# Minibinder substitutions at the surface of ribosomal protein bL9

A tyrosine on a β-strand marks this site on large ribosomal subunit protein bL9 from Actinomycetota. Around it lie strand isoleucines and a serine, a helix with polar side chains, and an acidic tail carrying a second tyrosine. The binder is a 70-residue helical protein that meets this surface with its first and third helices. All structures and binding outcomes here are computed, not measured.

Target sequence: MKVILASDVDKLGQRGEVVTVADGYARNYLVPKGLALMTSKGSLRQAEQMRRAREQQERRRKSEAAAKVSLLGSQAVYISARAGEGGRLFGSVTKADVARAIEEQIGEAIDRQHVRLDDPIRSLGVHSVEIHLHEEVNALVNVEVIAYEGD

Starting binder: SRARRNYTIMRRLMKKYPRGKRAVKWFRKLRKQYRKVKGAGPGRRKRLARKFGRIFSKLMRIILAIAAAQ

Folding the sequences together gives this model.
């Protein structure tokens, strides 16, 4: 029996996908639980239109992410921080600091959760920081931390 | 303050890259606005700092275009 998923169902599919399942599974679990809809010619056509729209949107997002990779990789981003002898920061540079610097200096709004920084930066100099832009699309941004006196 | 930190960054970048007339013009605007932020009382500082941030971002884009041409 073909059903249209009304929500994401683990190991079965995403919302809007048409999947073939056992009749009992559809009738006694998926449909009563609101996880899927029974199919008709009209609902199958609607599901296909939704799938095509999702695929087009995904291709567009991926293309936009690729353009951001090129932009972010083309230049350094600068952060000033207080440092002691040997170039060790008194504080640290965080994901939020990196995201803010990218937006201020390059004009790209980046969610700090997408800044891959295992440990905060604690030294002056150039640090290569990975930015997650899309599934399998990541950028590397050179973050140059420079010293300044006083806050 | 963020304004002081970003002004420090821009002063370093203005020394690092060739200066065009447009970059110098916008740096003068940035410096003027920075002085306003430093001299402002608490009631005005936030608004003046937002304007400083906009000028900083504009100048940064100019500087980065110069850097990309090298």
């Amino acid at each position: 029996m073909k059903v249209i998923l009304a929500s994401d169902v683990d190991k079965l599919g995403q919302r809007g996908e048409v999947v073939t399942v056992a009749d009992g599974y559809a009738r006694n679990y998926l449909v009563p639980k609101g996880l899927a809809l029974m199919t008709s010619k009209g609902s199958l056509r609607q599901a296909e239109q939704m799938r095509r729209a999702r695929e087009q949107q995904e291709r567009r997002r991926k293309s936009e992410a690729a353009a951001k990779v090129s932009l972010l990789g083309s230049q350094a981003v600068y952060i000033s921080a207080r440092a002691g002898e040997g170039g060790r920061l008194f504080g640290s540079v965080t994901k939020a600091d990196v995201a803010r610097a990218i937006e201020e200096q390059i004009g790209e709004a980046i969610d700090r959760q997408h800044v891959r920084l295992d440990d905060p930066i604690r030294s002056l100099g150039v640090h290569s920081v990975e930015i997650h832009l899309h599934e399998e699309v990541n950028a590397l941004v050179n973050v140059e931390v420079i010293a300044y006196e006083g806050d | 303050s963020r304004a002081r930190r970003n002004y420090t960054i821009m002063r370093r970048l203005m020394k690092k890259y060739p200066r065009g007339k447009r970059a110098v013009k916008w740096f003068r605007k940035l410096r003027k606005q920075y002085r306003k932020v430093k001299g402002a009382g608490p009631g005005r500082r936030k608004r003046l700092a937002r304007k400083f941030g906009r000028i900083f971002s504009k100048l940064m884009r100019i500087i980065l275009a110069i850097a990309a041409a090298q």

Each mutant carries one substitution and is compared with the reference, the best design up to that point. The starting binder is the first reference.

## Helix 1 along the strands and tail

The first mutant changes binder threonine 8 to leucine, where the threonine rests against Tyr148 in the target's tail. With this substitution, the reference is predicted to be by far the better binder, so Thr8 stays. The mutant has no reliably modelled pose, and its contacts cannot be read. Leucine may fit poorly beside the tail in this design, but that is conjecture.

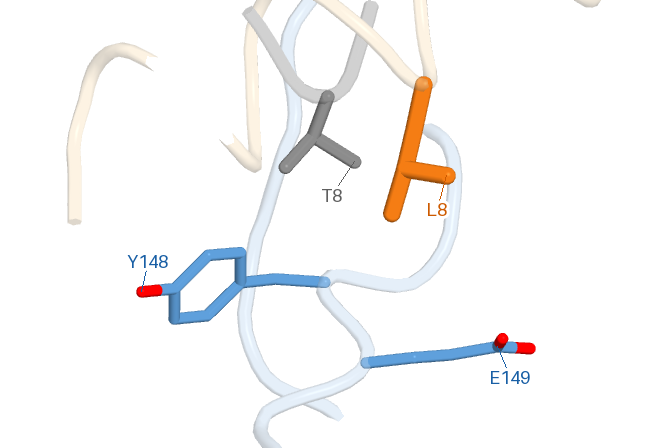
Threonine 8 to leucine, with the old side chain in gray, the new one in orange, and target Tyr148 and Glu149 in blue. These views use one predicted model apiece and draw its polar contacts as dashes; the text goes by what most predictions agree on, which may be fewer bonds.

One helical turn along, binder Arg12 forms a salt bridge with target Glu144 and lies against Ile146. Changing arginine 12 to tyrosine would seem to leave predicted affinity far higher, and this mutant becomes the reference. The tyrosine still touches Ile146, hydrogen bonds to Glu144 and also reaches target Tyr78. Elsewhere, binder Lys16 gains a salt bridge with Glu144, and Thr8 meets target Ser80. The ring probably covers the nonpolar strand surface better, while its hydroxyl still gives the glutamate a partner.

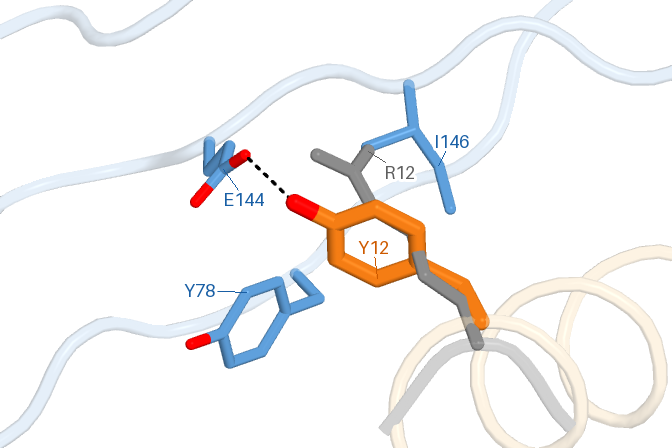
Arginine 12 to tyrosine, with target Tyr78, Glu144 and Ile146.

Binder Arg5 hydrogen bonds through its backbone to target Ser80, and both touches and hydrogen bonds to Tyr148. Relative to the reference, changing arginine 5 to histidine is predicted to improve binding, and the substitution is carried forward. Histidine gives up the hydrogen bond to Tyr148 but keeps the other contacts, adding bonds to the side chain and backbone of Ser80. Its compact ring, able to donate and accept hydrogen bonds, seems well matched to this strand.

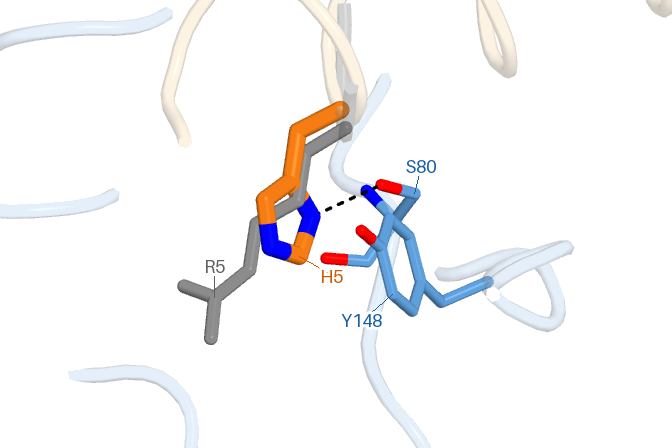
Arginine 5 to histidine, with target Ser80 and Tyr148.

## Ring contacts on helices 1 and 3

On binder helix 3, Phe56 leans on Gln105 of the target's helix. If phenylalanine 56 is changed to glutamine, the reference is expected to remain the better binder. Gln56 makes no lasting contact with the target. A flexible amide is probably a poor replacement for the broad, flat surface that phenylalanine offers Gln105.

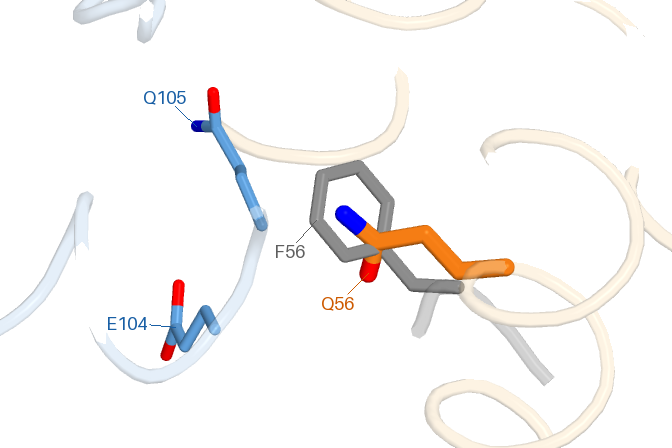
Phenylalanine 56 to glutamine, with target Glu104 and Gln105.

Back on helix 1, binder Tyr12 touches target Tyr78, Glu144 and Ile146 and hydrogen bonds to the glutamate. Changing tyrosine 12 to leucine appears to leave computed affinity far lower, so the tyrosine stays. Leucine retains only the Ile146 contact, although binder His5 gains a hydrogen bond to target Tyr148. Hydrophobicity alone seems insufficient here, since leucine has neither the reach of the ring nor its hydroxyl.

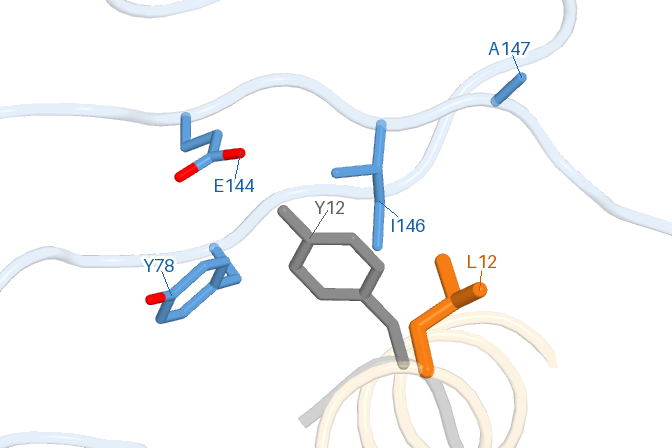
Tyrosine 12 to leucine, with target Tyr78, Glu144 and Ile146.

Changing binder phenylalanine 56 to histidine replaces the ring beside target Gln105 with a smaller, more polar one. Compared with the reference, this mutant is predicted to bind far worse and is set aside. His56 holds no steady contact, and helix 1 is affected too: binder Arg4 loses its salt bridge with target Asp151, and His5 packs against target Ser80 instead of Tyr148. These wider changes may explain why histidine costs more than glutamine.

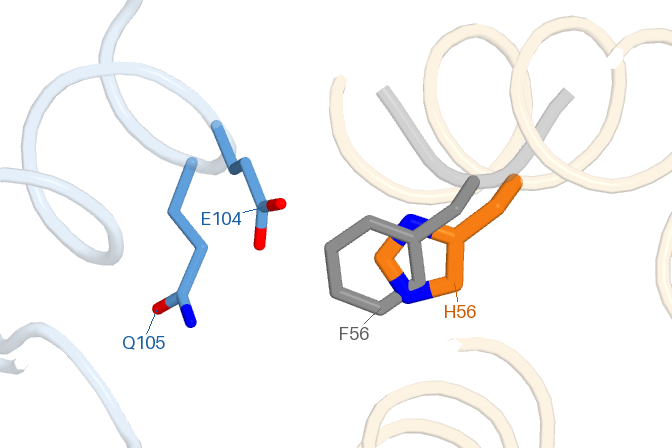
Phenylalanine 56 to histidine, with target Glu104 and Gln105.

The next mutant changes binder tyrosine 12 to aspartate, at the ring that spans target Tyr78, Glu144 and Ile146. If this substitution is made, the reference is predicted to be much the stronger binder, and it is kept. No trustworthy bound arrangement emerges for the mutant. A likely reason is that aspartate removes the ring's packing while bringing a negative charge close to Glu144.

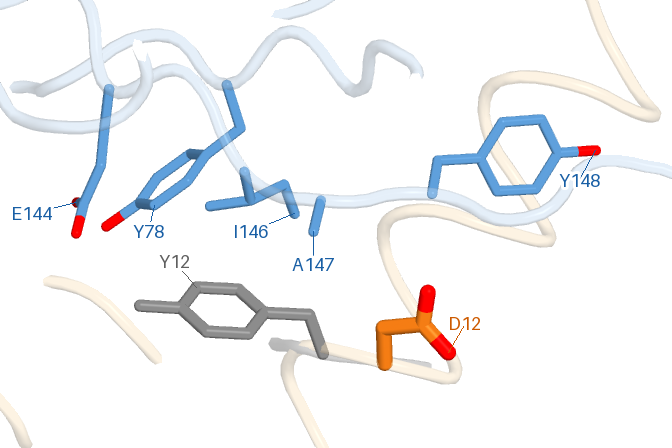
Tyrosine 12 to aspartate, with target Tyr78, Glu144, Ile146 and Tyr148.

## Polar and charged positions on helix 1

Binder His5 hydrogen bonds to target Ser80 and sits against Tyr148. It would seem that changing histidine 5 to asparagine lowers predicted affinity, so histidine is retained. Only the bond from the binder's backbone to Ser80 survives. Asparagine can often mimic histidine's hydrogen bonding, but here it apparently lacks the reach or shape to engage either target residue with its side chain.

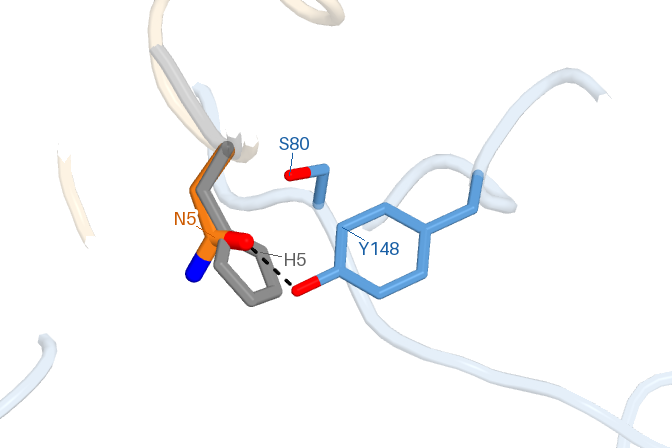
Histidine 5 to asparagine, with target Ser80 and Tyr148.

Binder Arg11 forms a salt bridge with Glu149 in the target's tail. Relative to the reference, a mutant changing arginine 11 to glutamine is expected to bind about equally well, and Arg11 stays. Glutamine finds no steady partner, and binder Thr8 loses touch with target Ser80. The salt bridge probably adds little, as is common for charge pairs on a loop open to water.

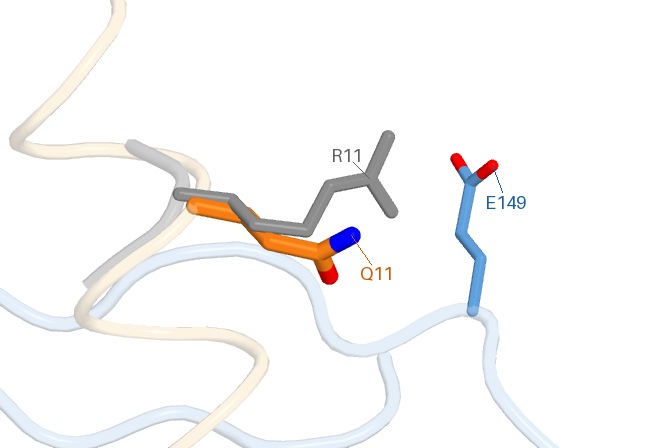
Arginine 11 to glutamine, with target Glu149.

Near the binder's N-terminus, Arg2 pairs with target Glu104 but also lies against the positively charged Arg100. If arginine 2 is changed to glutamine, the mutant is predicted to roughly match the reference, which stays in place. Glutamine keeps the contact with Arg100 and loses both charge interactions. The lost attraction and the relieved repulsion may cancel.

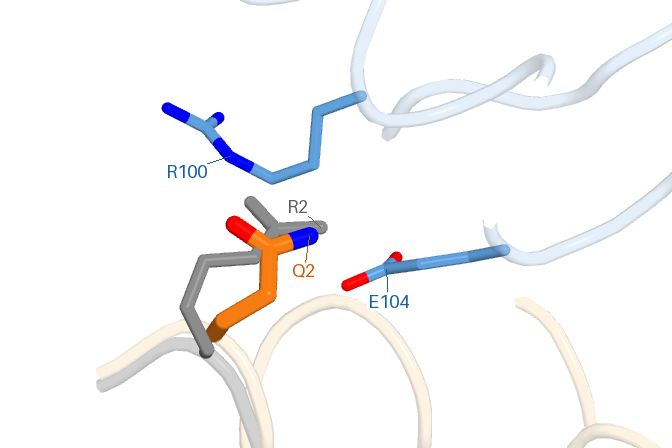
Arginine 2 to glutamine, with target Arg100 and Glu104.

Changing binder histidine 5 to isoleucine puts a branched hydrocarbon in place of the ring that links target Ser80 and Tyr148. This appears to leave modelled affinity far lower, and the reference is unchanged. Ile5 keeps just the backbone bond to Ser80, while binder Arg4 picks up a hydrogen bond to Tyr148. Asparagine loses the same contacts at less cost, so the extra penalty may come from placing nonpolar bulk beside the serine's polar groups.

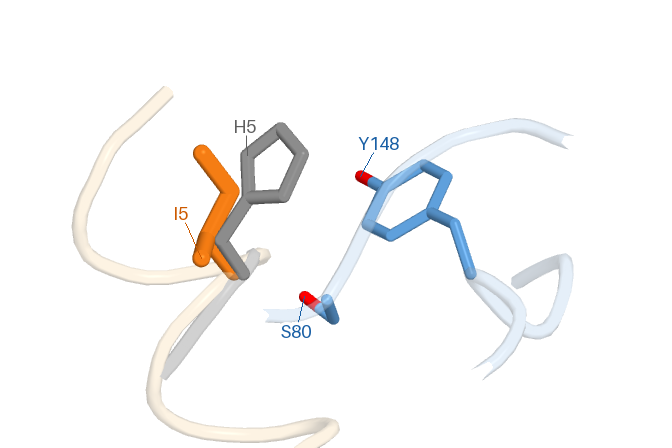
Histidine 5 to isoleucine, with target Ser80 and Tyr148.

Next door, binder Arg4 touches target Tyr148 and forms a salt bridge with Asp151 at the end of the tail. Against the reference, changing arginine 4 to alanine is predicted to give better binding, and this mutant becomes the reference. Alanine still touches Tyr148 and the salt bridge is gone, but binder His5 and Ile9 both gain packing against target Ser80. The small, helix-favoring residue may let helix 1 settle more snugly on the strand.

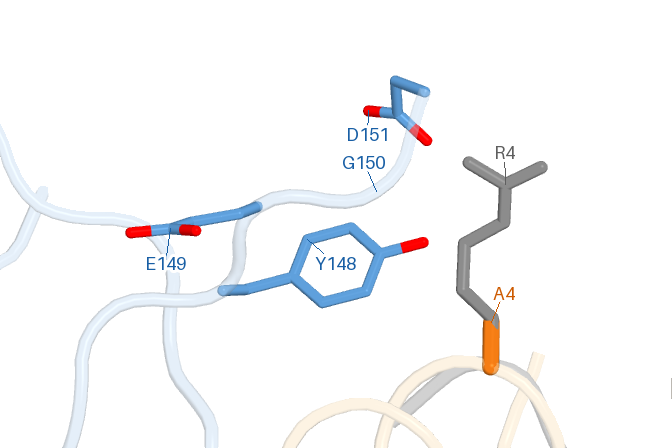
Arginine 4 to alanine, with target Tyr148, Glu149, Gly150 and Asp151.

At the other end of helix 1, binder Lys16 forms a salt bridge with target Glu144. If lysine 16 is changed to serine, the reference is expected to bind far better than the mutant, so lysine stays. Serine makes no persistent contact, and the binder is modelled in a different pose. Unlike the charge pairs with the tail, this one with a strand residue may help fix the helix in position.

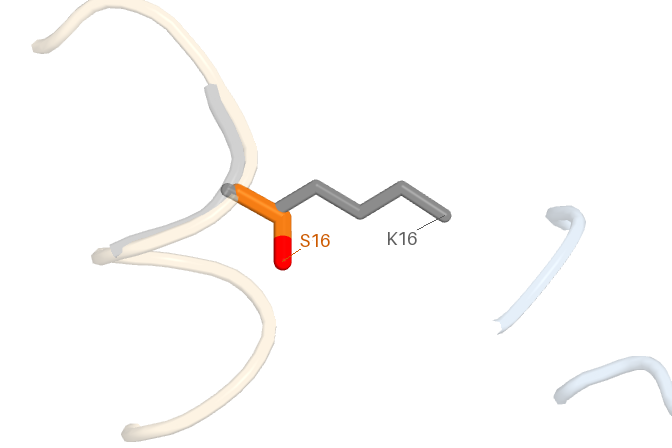
Lysine 16 to serine, with the old binder laid onto the new pose and no target residue close enough to be drawn.

## Helix 3 beside the target's glutamines

Binder Leu64 rests against Gln75 in a target loop. Changing leucine 64 to asparagine would seem to raise predicted affinity, and the substitution is carried forward. Asparagine keeps that contact and adds hydrogen bonds to Gln75 and to the backbone of target Gln105. This polar patch probably suits a polar side chain better than a hydrocarbon.

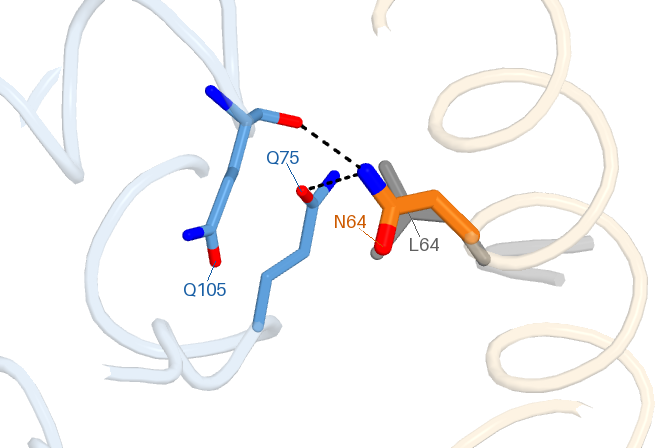
Leucine 64 to asparagine, with target Gln75 and Gln105.

Changing binder asparagine 64 to glutamate replaces the amide bonded to target Gln75 and Gln105 with a longer, charged side chain. Relative to the reference, the mutant is predicted to bind about the same, and Asn64 is kept. Glutamate touches Gln75 but makes neither hydrogen bond. The contacts do not explain the tie, though it suggests that polarity matters more here than those particular bonds.

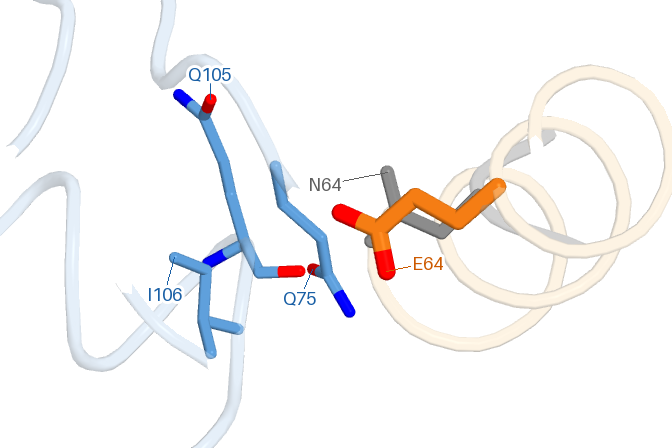
Asparagine 64 to glutamate, with target Gln75, Gln105 and Ile106.

## The middle of helix 1

Binder Thr8 now lies against both Ser80 and Tyr148 of the target. If threonine 8 is changed to isoleucine, the mutant is expected to be about level with the reference, so threonine remains. Isoleucine keeps Tyr148 and loses Ser80, while binder Ser57 gains a hydrogen bond to the backbone of target Glu104. Isoleucine shares threonine's branching at the β-carbon, which may be why it fares better than leucine. However, the leucine mutant has different residues at other positions, so shape is not the only possible cause.

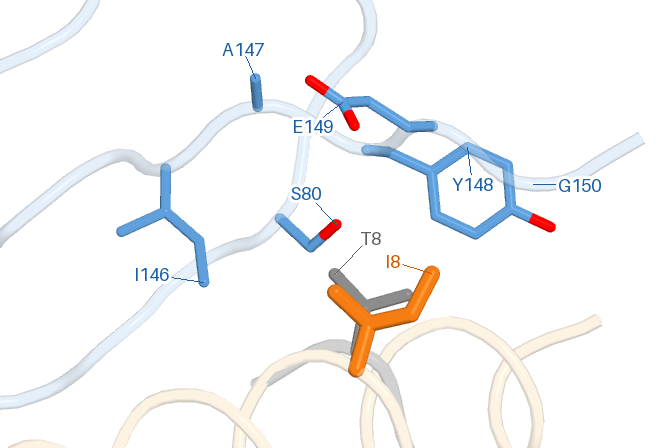
Threonine 8 to isoleucine, with target Ser80, Ile146 and Tyr148.

Binder Ile9 sits on the strand formed by target Tyr78, Ile79 and Ser80. Changing isoleucine 9 to tryptophan appears to leave computed affinity far lower, and the substitution is not kept. Tryptophan still touches Tyr78 but trades Ile79 and Ser80 for target Gln105 and Ile146. Binder His5 swaps its packing on Ser80 for a backbone hydrogen bond, Asn6 loses its bond to target Glu104, and Phe56 parts from Gln105. The indole is probably too large for this space and disturbs both binder helices.

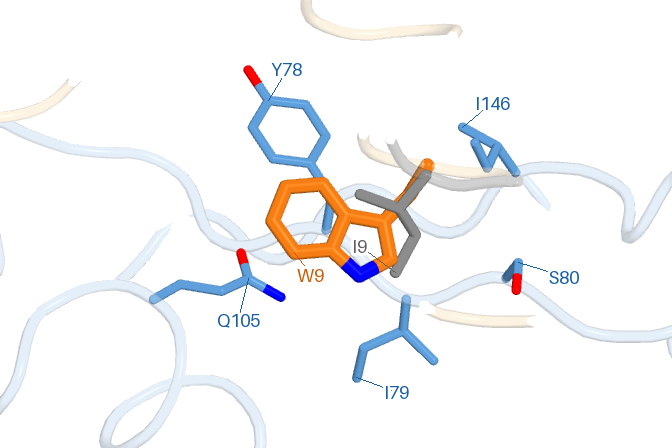
Isoleucine 9 to tryptophan, with target Tyr78, Ile79, Ser80, Gln105 and Ile146.

## The whole interface

The best design combines arginine 4 to alanine, arginine 5 to histidine, arginine 12 to tyrosine and leucine 64 to asparagine. It is predicted to bind far better than the starting binder, and its interface is modelled with confidence.

Final binder: SRAAHNYTIMRYLMKKYPRGKRAVKWFRKLRKQYRKVKGAGPGRRKRLARKFGRIFSKLMRIINAIAAAQ

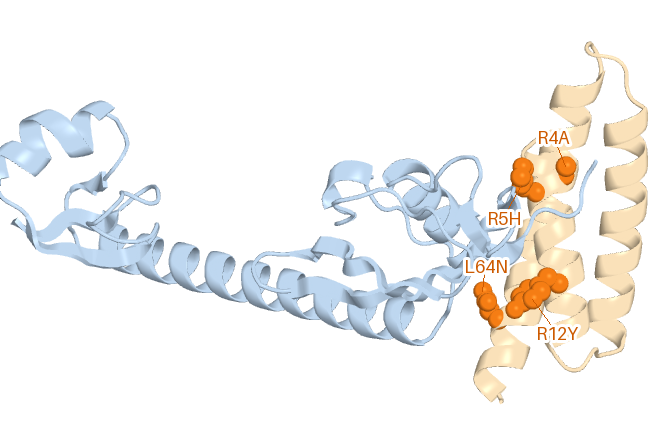
The final complex, with the target in pale blue, the binder in pale orange and the side chains that differ from the start as orange spheres.

The predictions favor a binder whose first helix fits closely along the target's strands. At binder position 12 they favor tyrosine, which spans target Tyr78 and Ile146 while bonding to Glu144, supported by a salt bridge from binder Lys16. At position 5 they favor histidine, which engages both Ser80 and Tyr148 of the target. Position 9 suits a medium-sized hydrophobic residue such as isoleucine, position 4 suits the small alanine, and position 8 accepts threonine or isoleucine. On helix 3, the preference is for phenylalanine at 56, against target Gln105, and a polar side chain at 64, beside target Gln75.

The predictions argue against aliphatic or acidic replacements for binder Tyr12, polar replacements for Phe56, asparagine or isoleucine at 5, a bulky ring at 9, a short neutral residue at 16 and, at least in the starting design, leucine at 8. The salt bridges from binder positions 2, 4 and 11 each appear dispensable, so the charge pair most worth preserving is the one with target Glu144.